Biochemist: The target is a GAF domain-containing protein from Alteromonadales: MMNLAINEAALATALKQGNTKAYFIALQEELSRHFTIKLLTFSEVDMTALKAKRLYSSNEGSYSIGGLKPIEQNAWTARVIEQQQVFVAHQHSELAKVFFDHALIAELGLGSVINWPVVMHSKVIGTVNMLAEDGAYLHSDLQPLEQLLPWLAIAFLSNSTCKE

The starting nanobody, numbered sequentially along its chain, is: QVQLVESGGALVQPGGSLRLSCAASGFSISGYAVRWYRQAPGKEREWVAGMDGEGDRISYEDSVKGRFTISRDDARNTVYLQMNSLKPEDTAVYYCNVGYKREYWGQGTQVTVSS

Predicted starting complex, target first:
Amino acid sequence: MMNLAINEAALATALKQGNTKAYFIALQEELSRHFTIKLLTFSEVDMTALKAKRLYSSNEGSYSIGGLKPIEQNAWTARVIEQQQVFVAHQHSELAKVFFDHALIAELGLGSVINWPVVMHSKVIGTVNMLAEDGAYLHSDLQPLEQLLPWLAIAFLSNSTCKE
Amino acid sequence: QVQLVESGGALVQPGGSLRLSCAASGFSISGYAVRWYRQAPGKEREWVAGMDGEGDRISYEDSVKGRFTISRDDARNTVYLQMNSLKPEDTAVYYCNVGYKREYWGQGTQVTVSS
């Protein structure tokens, strides 16, 4: 079975021409070729400061950008941040066990999630967080996320470099 | 119309206490997560404390643990932040945040801790 090719020309164009937000939008467009996405966020992870921050949201009204948050010690951070493994939930009852704001997630009509760690030099530098209705990810092929690693890393590195 | 209004911010001396309130109108906060954020001059807005809609899960940023307490009174439609043992580094504008159909933010209340 052949996977859809990553549209690298579109990503390169967005990287050359746009601002940081335009590049995130191009990544959202590419991810949407491979996944059903009702909400997309990109969160920066700083393992030195032990803080995370949302850099991009496809729905800023419901999930605004900014706001430094501590990286808590729980099962989710152990899996995604420490063990660098994807977290997938397929229904709201699974989300409710993990996410603080599960009531808002349910009210938005969302019931499933993929939290994908972006790893560079053996550390998580950010997460890609895709949400959709219950069961939307049951049979998802995650290979496109692996193939996008360089492009995802650029998004987080560019933001981190600009802070200096 | 949905609104969040923070109050209780003041000038206090180090070691002092304040209680911040966030009054919600236009919707009921019952069943929704509530949060406090703060923003010091020249810094990014940072998360301080949060409580889920059931009131079962409460968490705090490390520098405020043991000094700050988030609470909710759903009957009064109000969220509170009790701040004890205040330090100069707690100086900031404090914002209330509730996720009801979307995120709502208050306009903020200024807390200044200075000798």
């Amino acid at each position: 079975m052949m996977n859809l090719a990553i549209n690298e020309a579109a990503l390169a164009t967005a990287l050359k021409q746009g601002n940081t937000k335009a590049y995130f939008i191009a990544l959202q467009e590419e991810l949407s070729r491979h996944f059903t996405i009702k909400l997309l966020t990109f969160s920066e992870v700083d393992m030195t400061a032990l803080k995370a921050k949302r850099l991009y949201s496809s729905n800023e009204g419901s999930y605004s950008i900014g706001g430094l948050k501590p990286i808590e010690q729980n099962a989710w951070t152990a899996r995604v941040i420490e063990q660098q493994q994807v977290f997938v939930a397929h229904q709201h009852s699974e989300l409710a066990k993990v996410f603080f704001d599960h009531a808002l997630i349910a009210e938005l009509g969302l019931g499933s999630v993929i939290n994908w760690p972006v790893v560079m030099h053996s550390k998580v530098i950010g997460t890609v967080n895709m949400l959709a209705e219950d069961g939307a990810y049951l049979h998802s092929d995650l290979q496109p996320l692996e193939q996008l690693l360089p492009w995802l890393a650029i998004a987080f590195l560019s933001n981190s470099t600009c802070k200096e | 119309q949905v609104q969040l209004v923070e109050s209780g911010g003041a000038l206090v001396q180090p070691g002092g206490s304040l209680r911040l309130s966030c009054a919600a109108s236009g919707f009921s906060i019952s069943g929704y997560a509530v949060r406090w954020y703060r923003q010091a001059p020249g810094k990014e807005r940072e998360w301080v404390a949060g409580m889920d809609g059931e009131g079962d899960r409460i968490s705090y940023e490390d520098s405020v643990k043991g000094r700050f307490t988030i609470s909710r009174d759903d009957a009064r439609n109000t969220v509170y932040l009790q701040m004890n043992s205040l330090k100069p580094e707690d100086t900031a504008v404090y914002y209330c945040n509730v996720g009801y159909k979307r995120e709502y933010w208050g306009q903020g209340t200024q807390v200044t801790v200075s000798s």

Structural biologist: All structures and binding changes here are computed predictions, not laboratory measurements.

Biochemist: The first trial changes binder Tyr100 to Leu and Lys101 to Leu. What happens?

Structural biologist: In CDR3, Tyr100 grazes target Glu107, and the Lys101 backbone hydrogen-bonds to it. The pair comes out far behind in the prediction, with no reliable placement on the target. Losing the ring or the positive charge near that glutamate could be responsible.

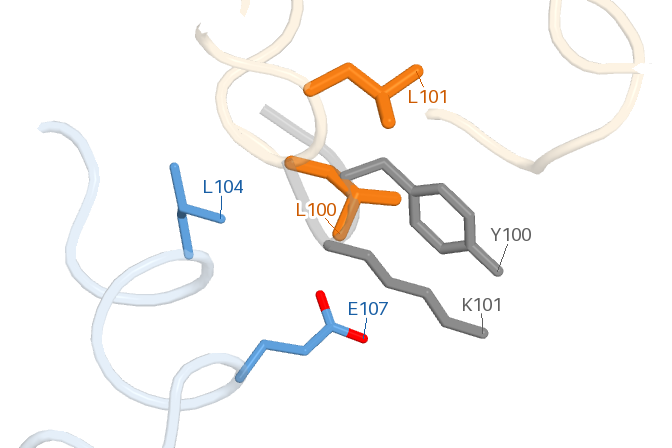
Tyr100 to Leu and Lys101 to Leu overlaid on the earlier pose, with old side chains gray, new ones orange, and target Leu104 and Glu107 blue. These views use one predicted model apiece and draw its polar contacts as dashes; only those that persist from model to model count as bonds in the text.

Biochemist: What about Tyr100 to Leu with Arg102 to Ala?

Structural biologist: Arg102, also in CDR3, lightly contacts target Gly61, Ser62 and Leu104. Predicted affinity is much lower than for the starting design, and the binding mode is uncertain. Both trials share Leu100, but neither isolates it.

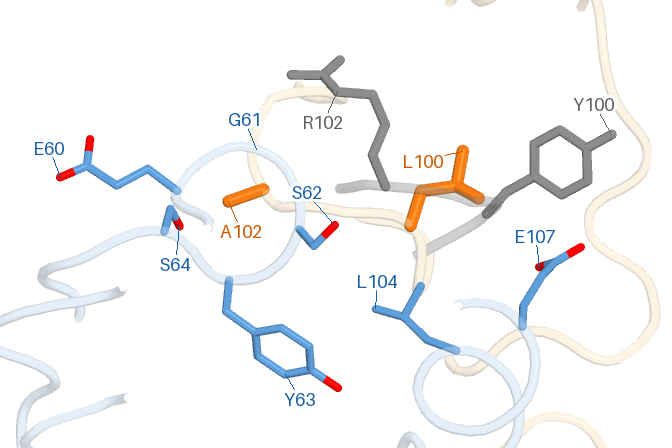
Tyr100 to Leu and Arg102 to Ala overlaid on the earlier pose, near target Gly61, Ser62, Leu104 and Glu107.

Biochemist: And Ala33 to Leu, in CDR1?

Structural biologist: Ala33 rests against target Phe100. The calculation disfavors the mutation and yields no dependable pose. A methyl group may fit beside that ring where a branched chain crowds it.

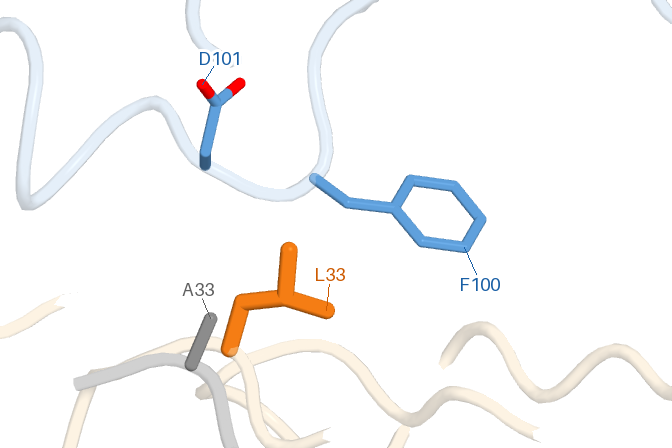
Ala33 to Leu beside target Phe100 and Asp101.

Biochemist: Suppose Gly31 to Ala accompanies Ala33 to Leu?

Structural biologist: Gly31, in the same loop, just brushes target Ala103. This pair comes out behind the starting design in the prediction, again without a settled pose. The extra methyl evidently does not rescue Leu33.

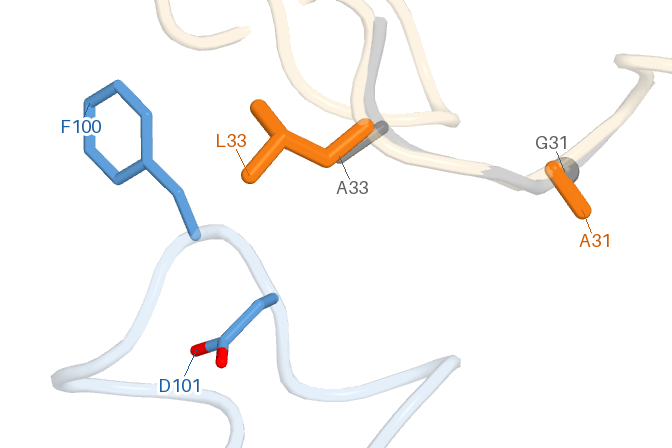
Gly31 to Ala and Ala33 to Leu, with target Phe100 and Asp101.

Biochemist: How do Arg35 to Tyr and Gly50 to Ser fare?

Structural biologist: Arg35 in CDR1 skims target Phe100 and Asp101, while Gly50 in CDR2 scarcely reaches that phenylalanine. The pair is strongly favored by the calculation and becomes the working design. Ser50 now lies against target Phe100, and Tyr35 keeps the light contacts. Binder Glu46 gains contact with target Leu68, while binder Glu61 loses its salt bridge to target Lys51. An aromatic neighbor may suit the phenylalanine better than a charged one, but this trial cannot separate the mutations.

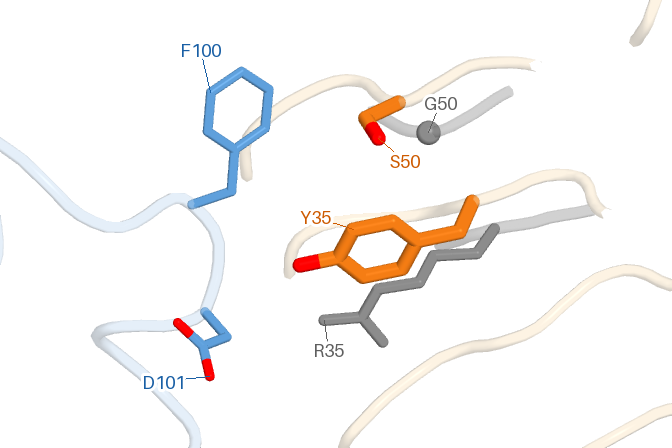
Arg35 to Tyr and Gly50 to Ser around target Phe100 and Asp101.

Biochemist: From there, what does Asp52 to Gln do?

Structural biologist: Asp52 in CDR2 sits against target Phe100. With glutamine, predicted affinity is much lower. That contact persists, and binder Tyr37 even gains one with target Gly67, so the contacts don't explain the drop. The longer side chain may fit poorly.

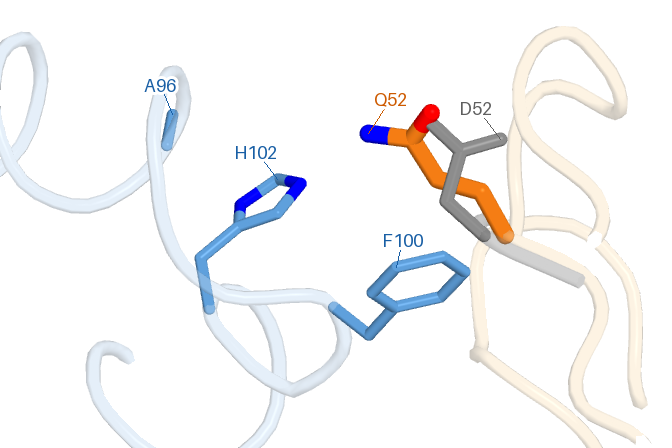
Asp52 to Gln near target Ala96, Phe100 and His102.

Biochemist: And Tyr32 to His?

Structural biologist: Tyr32 in CDR1 leans on target Ala103 and Glu107, hydrogen-bonding to the latter. Histidine comes out far ahead in the prediction and joins the working design. It keeps the same contacts, while binder Glu46 leaves target Leu68, so the gain has no obvious source. Perhaps a smaller polar ring sits better against this helix.

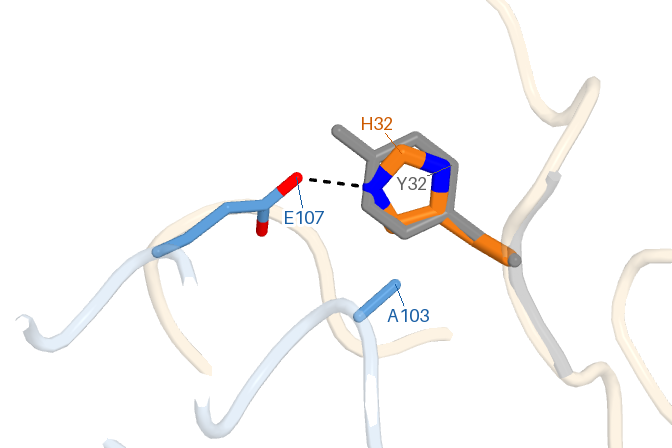
Tyr32 to His beside target Ala103 and Glu107.

Biochemist: What about Asp52 to Thr?

Structural biologist: The aspartate still contacts target Phe100. Predicted affinity is essentially unchanged, so the working design keeps Asp52. Threonine preserves the contact, and binder Glu54 gains a hydrogen bond to target His102. Compactness may matter more here than charge.

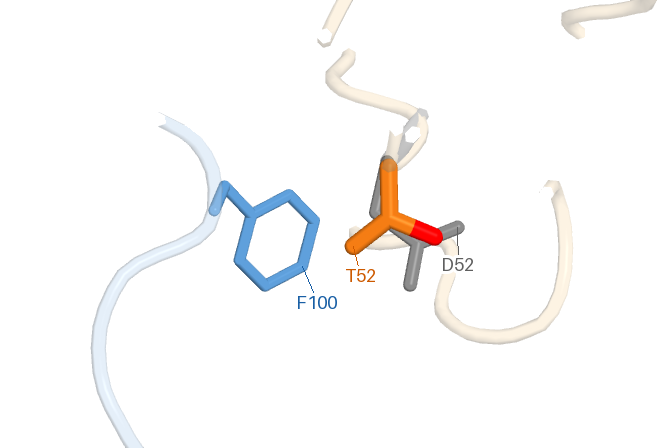
Asp52 to Thr beside target Phe100.

Biochemist: How does binder Tyr100 to Arg compare?

Structural biologist: The tyrosine makes only glancing contact with target Leu104 and Glu107. Arginine is disfavored by the calculation. Yet it forms a salt bridge with Glu107, binder Glu46 regains target Leu68, and the binder's Lys101 backbone hydrogen-bonds to target Ser62. These gains don't explain the result; possibly a salt bridge, which competes with water, cannot repay the loss of the ring.

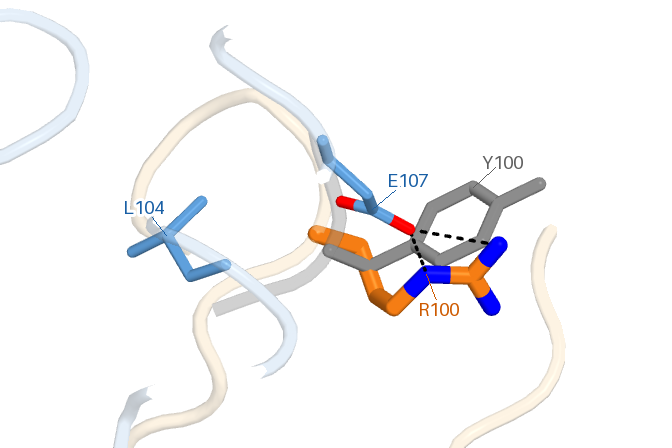
Tyr100 to Arg near target Leu104 and Glu107.

Biochemist: And Arg102 to Leu?

Structural biologist: Arg102 still brushes target Gly61, Ser62 and Leu104. The mutation falls far behind in the prediction, leaving no trustworthy pose. Together with the earlier trial containing Ala102, this suggests that arginine's reach or charge matters despite its light contacts.

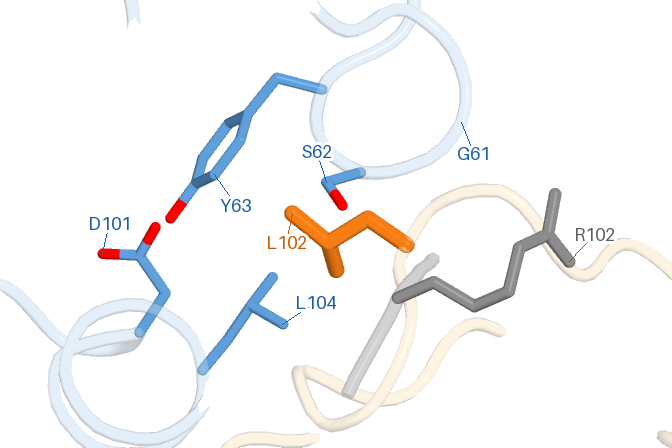
Arg102 to Leu overlaid on the earlier pose, near target Gly61, Ser62 and Leu104.

Biochemist: What happens with Asp52 to Phe?

Structural biologist: This replaces the short side chain touching target Phe100. Predicted affinity is far lower, and the nanobody cannot be placed reliably. Two aromatic rings can stack, but the glutamine, threonine and phenylalanine results suggest room for only a compact residue.

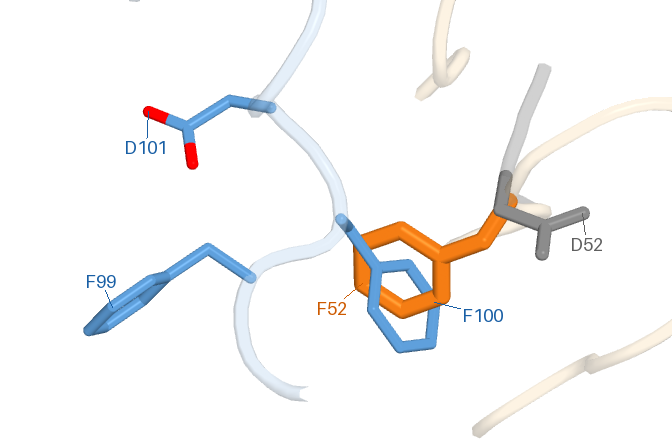
Asp52 to Phe overlaid on the earlier pose, near target Phe99, Phe100 and Asp101.

Biochemist: And Asp52 to Thr combined with Tyr100 to Glu?

Structural biologist: Asp52 meets target Phe100, and binder Tyr100 grazes target Leu104 and Glu107. The calculation heavily disfavors the pair, and the pose is uncertain. Since Thr52 alone is neutral, Glu100 is the likelier cause, perhaps by removing the ring and also repelling target Glu107.

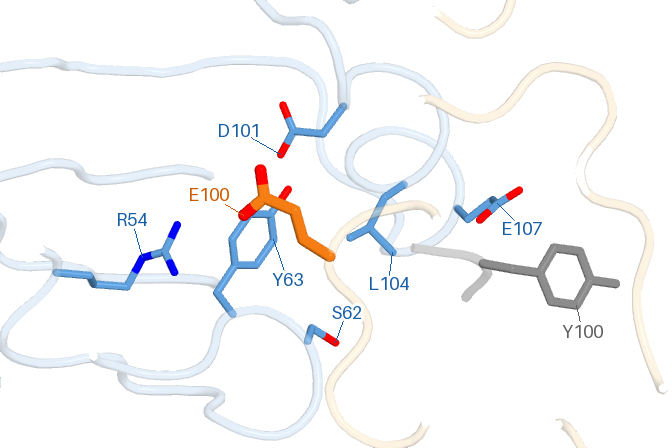
Tyr100 to Glu overlaid on the earlier pose, near target Asp101, Leu104 and Glu107.

Biochemist: What does Ala33 to Asp do?

Structural biologist: It replaces the methyl resting on target Phe100. The variant comes out far behind in the prediction, with no convincing pose. Burying a carboxylate against that ring, near target Asp101, is probably costly. Given the leucine result, this position seems to need something both small and nonpolar.

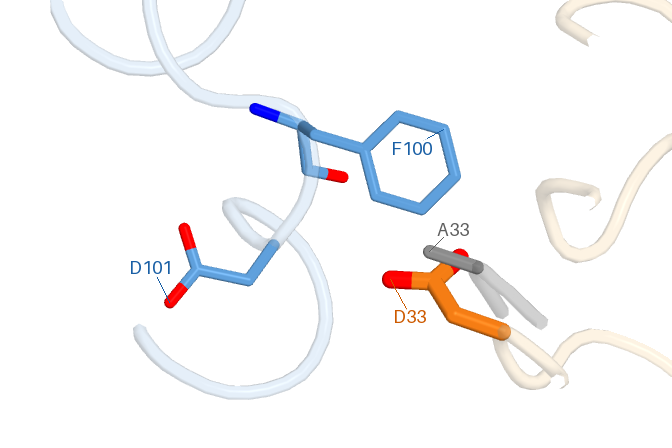
Ala33 to Asp beside target Phe100 and Asp101.

Biochemist: How about Ser59 to Tyr?

Structural biologist: Ser59 in CDR2 hydrogen-bonds to target Glu72. Predicted affinity is much lower with tyrosine. Its ring presses against target Glu72 and Phe100, and binder Glu54 gains a hydrogen bond to target His102, but the bond to Glu72 disappears. Serine probably holds its hydroxyl at a more suitable distance.

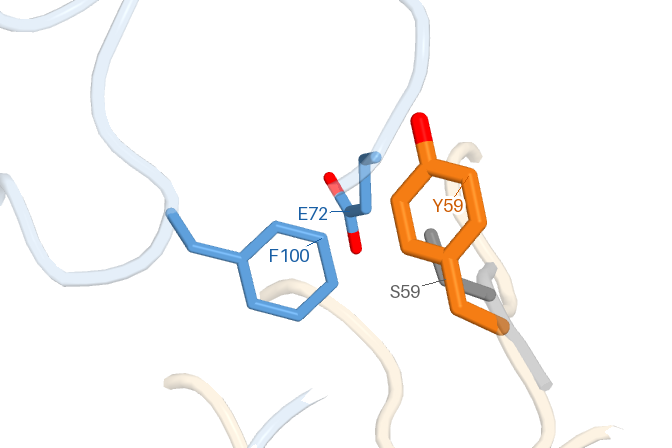
Ser59 to Tyr with target Glu72 and Phe100.

Biochemist: And Ser50 to Gly?

Structural biologist: Ser50 lies against target Phe100, and glycine is the starting residue. The reversal comes out ahead in the prediction and enters the working design. Gly50 hardly reaches the ring, but binder Tyr35 and Ser59 now settle against it, and binder Glu44 meets target Leu68. Removing the side chain may let its neighbors close in. This also suggests that Tyr35 drove the earlier paired gain.

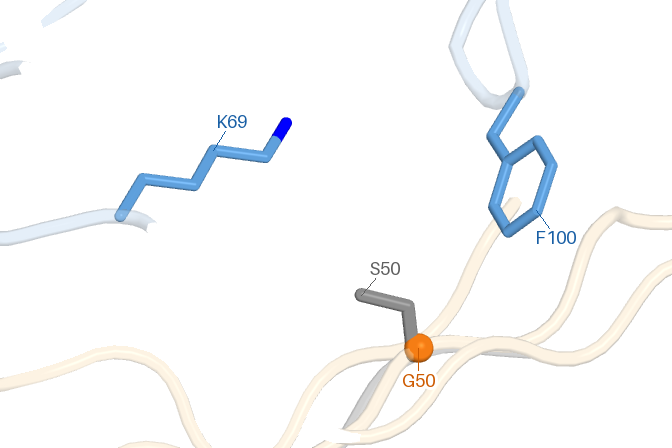
Ser50 to Gly near target Lys69 and Phe100.

Biochemist: Which design is best overall?

Structural biologist: The one carrying Tyr32 to His and Arg35 to Tyr, which has a confidently modelled interface and far higher predicted affinity than the start: QVQLVESGGALVQPGGSLRLSCAASGFSISGHAVYWYRQAPGKEREWVAGMDGEGDRISYEDSVKGRFTISRDDARNTVYLQMNSLKPEDTAVYYCNVGYKREYWGQGTQVTVSS

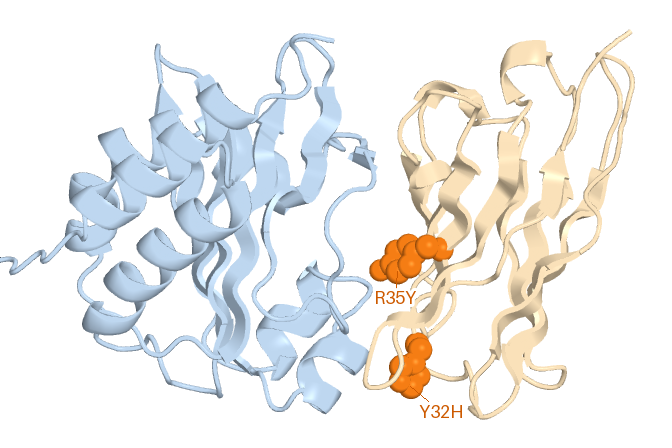
The final complex, with the target pale blue, the binder pale orange, and the changed side chains, His32 and Tyr35, as orange spheres.

Biochemist: So what does this target want from a binder?

Structural biologist: The predictions favor a close fit around target Phe100: small, nonpolar Ala33, aromatic Tyr35, glycine at 50, and compact aspartate or threonine at 52. Binder Arg57 and Ser59 also touch that ring, the former hydrogen-bonding to the backbone of target Ala96 and Lys97, the latter to target Glu72. Nearby, binder His32 and the Lys101 backbone hydrogen-bond to target Glu107.

Other modelled anchors go untested by mutation. Framework Arg45 and Trp47 pair backbones with target Leu68, binder Glu44 and Glu61 form salt bridges with target Lys53 and Lys51 respectively, and binder Glu103 hydrogen-bonds to target Gly61 and Ser64.

In the binder, the predictions favor keeping Tyr100 and Arg102, and avoiding bulk at 33, 52 and 59 and negative charge at 33 and probably 100. A residue's fit appears to matter more than the contacts it adds.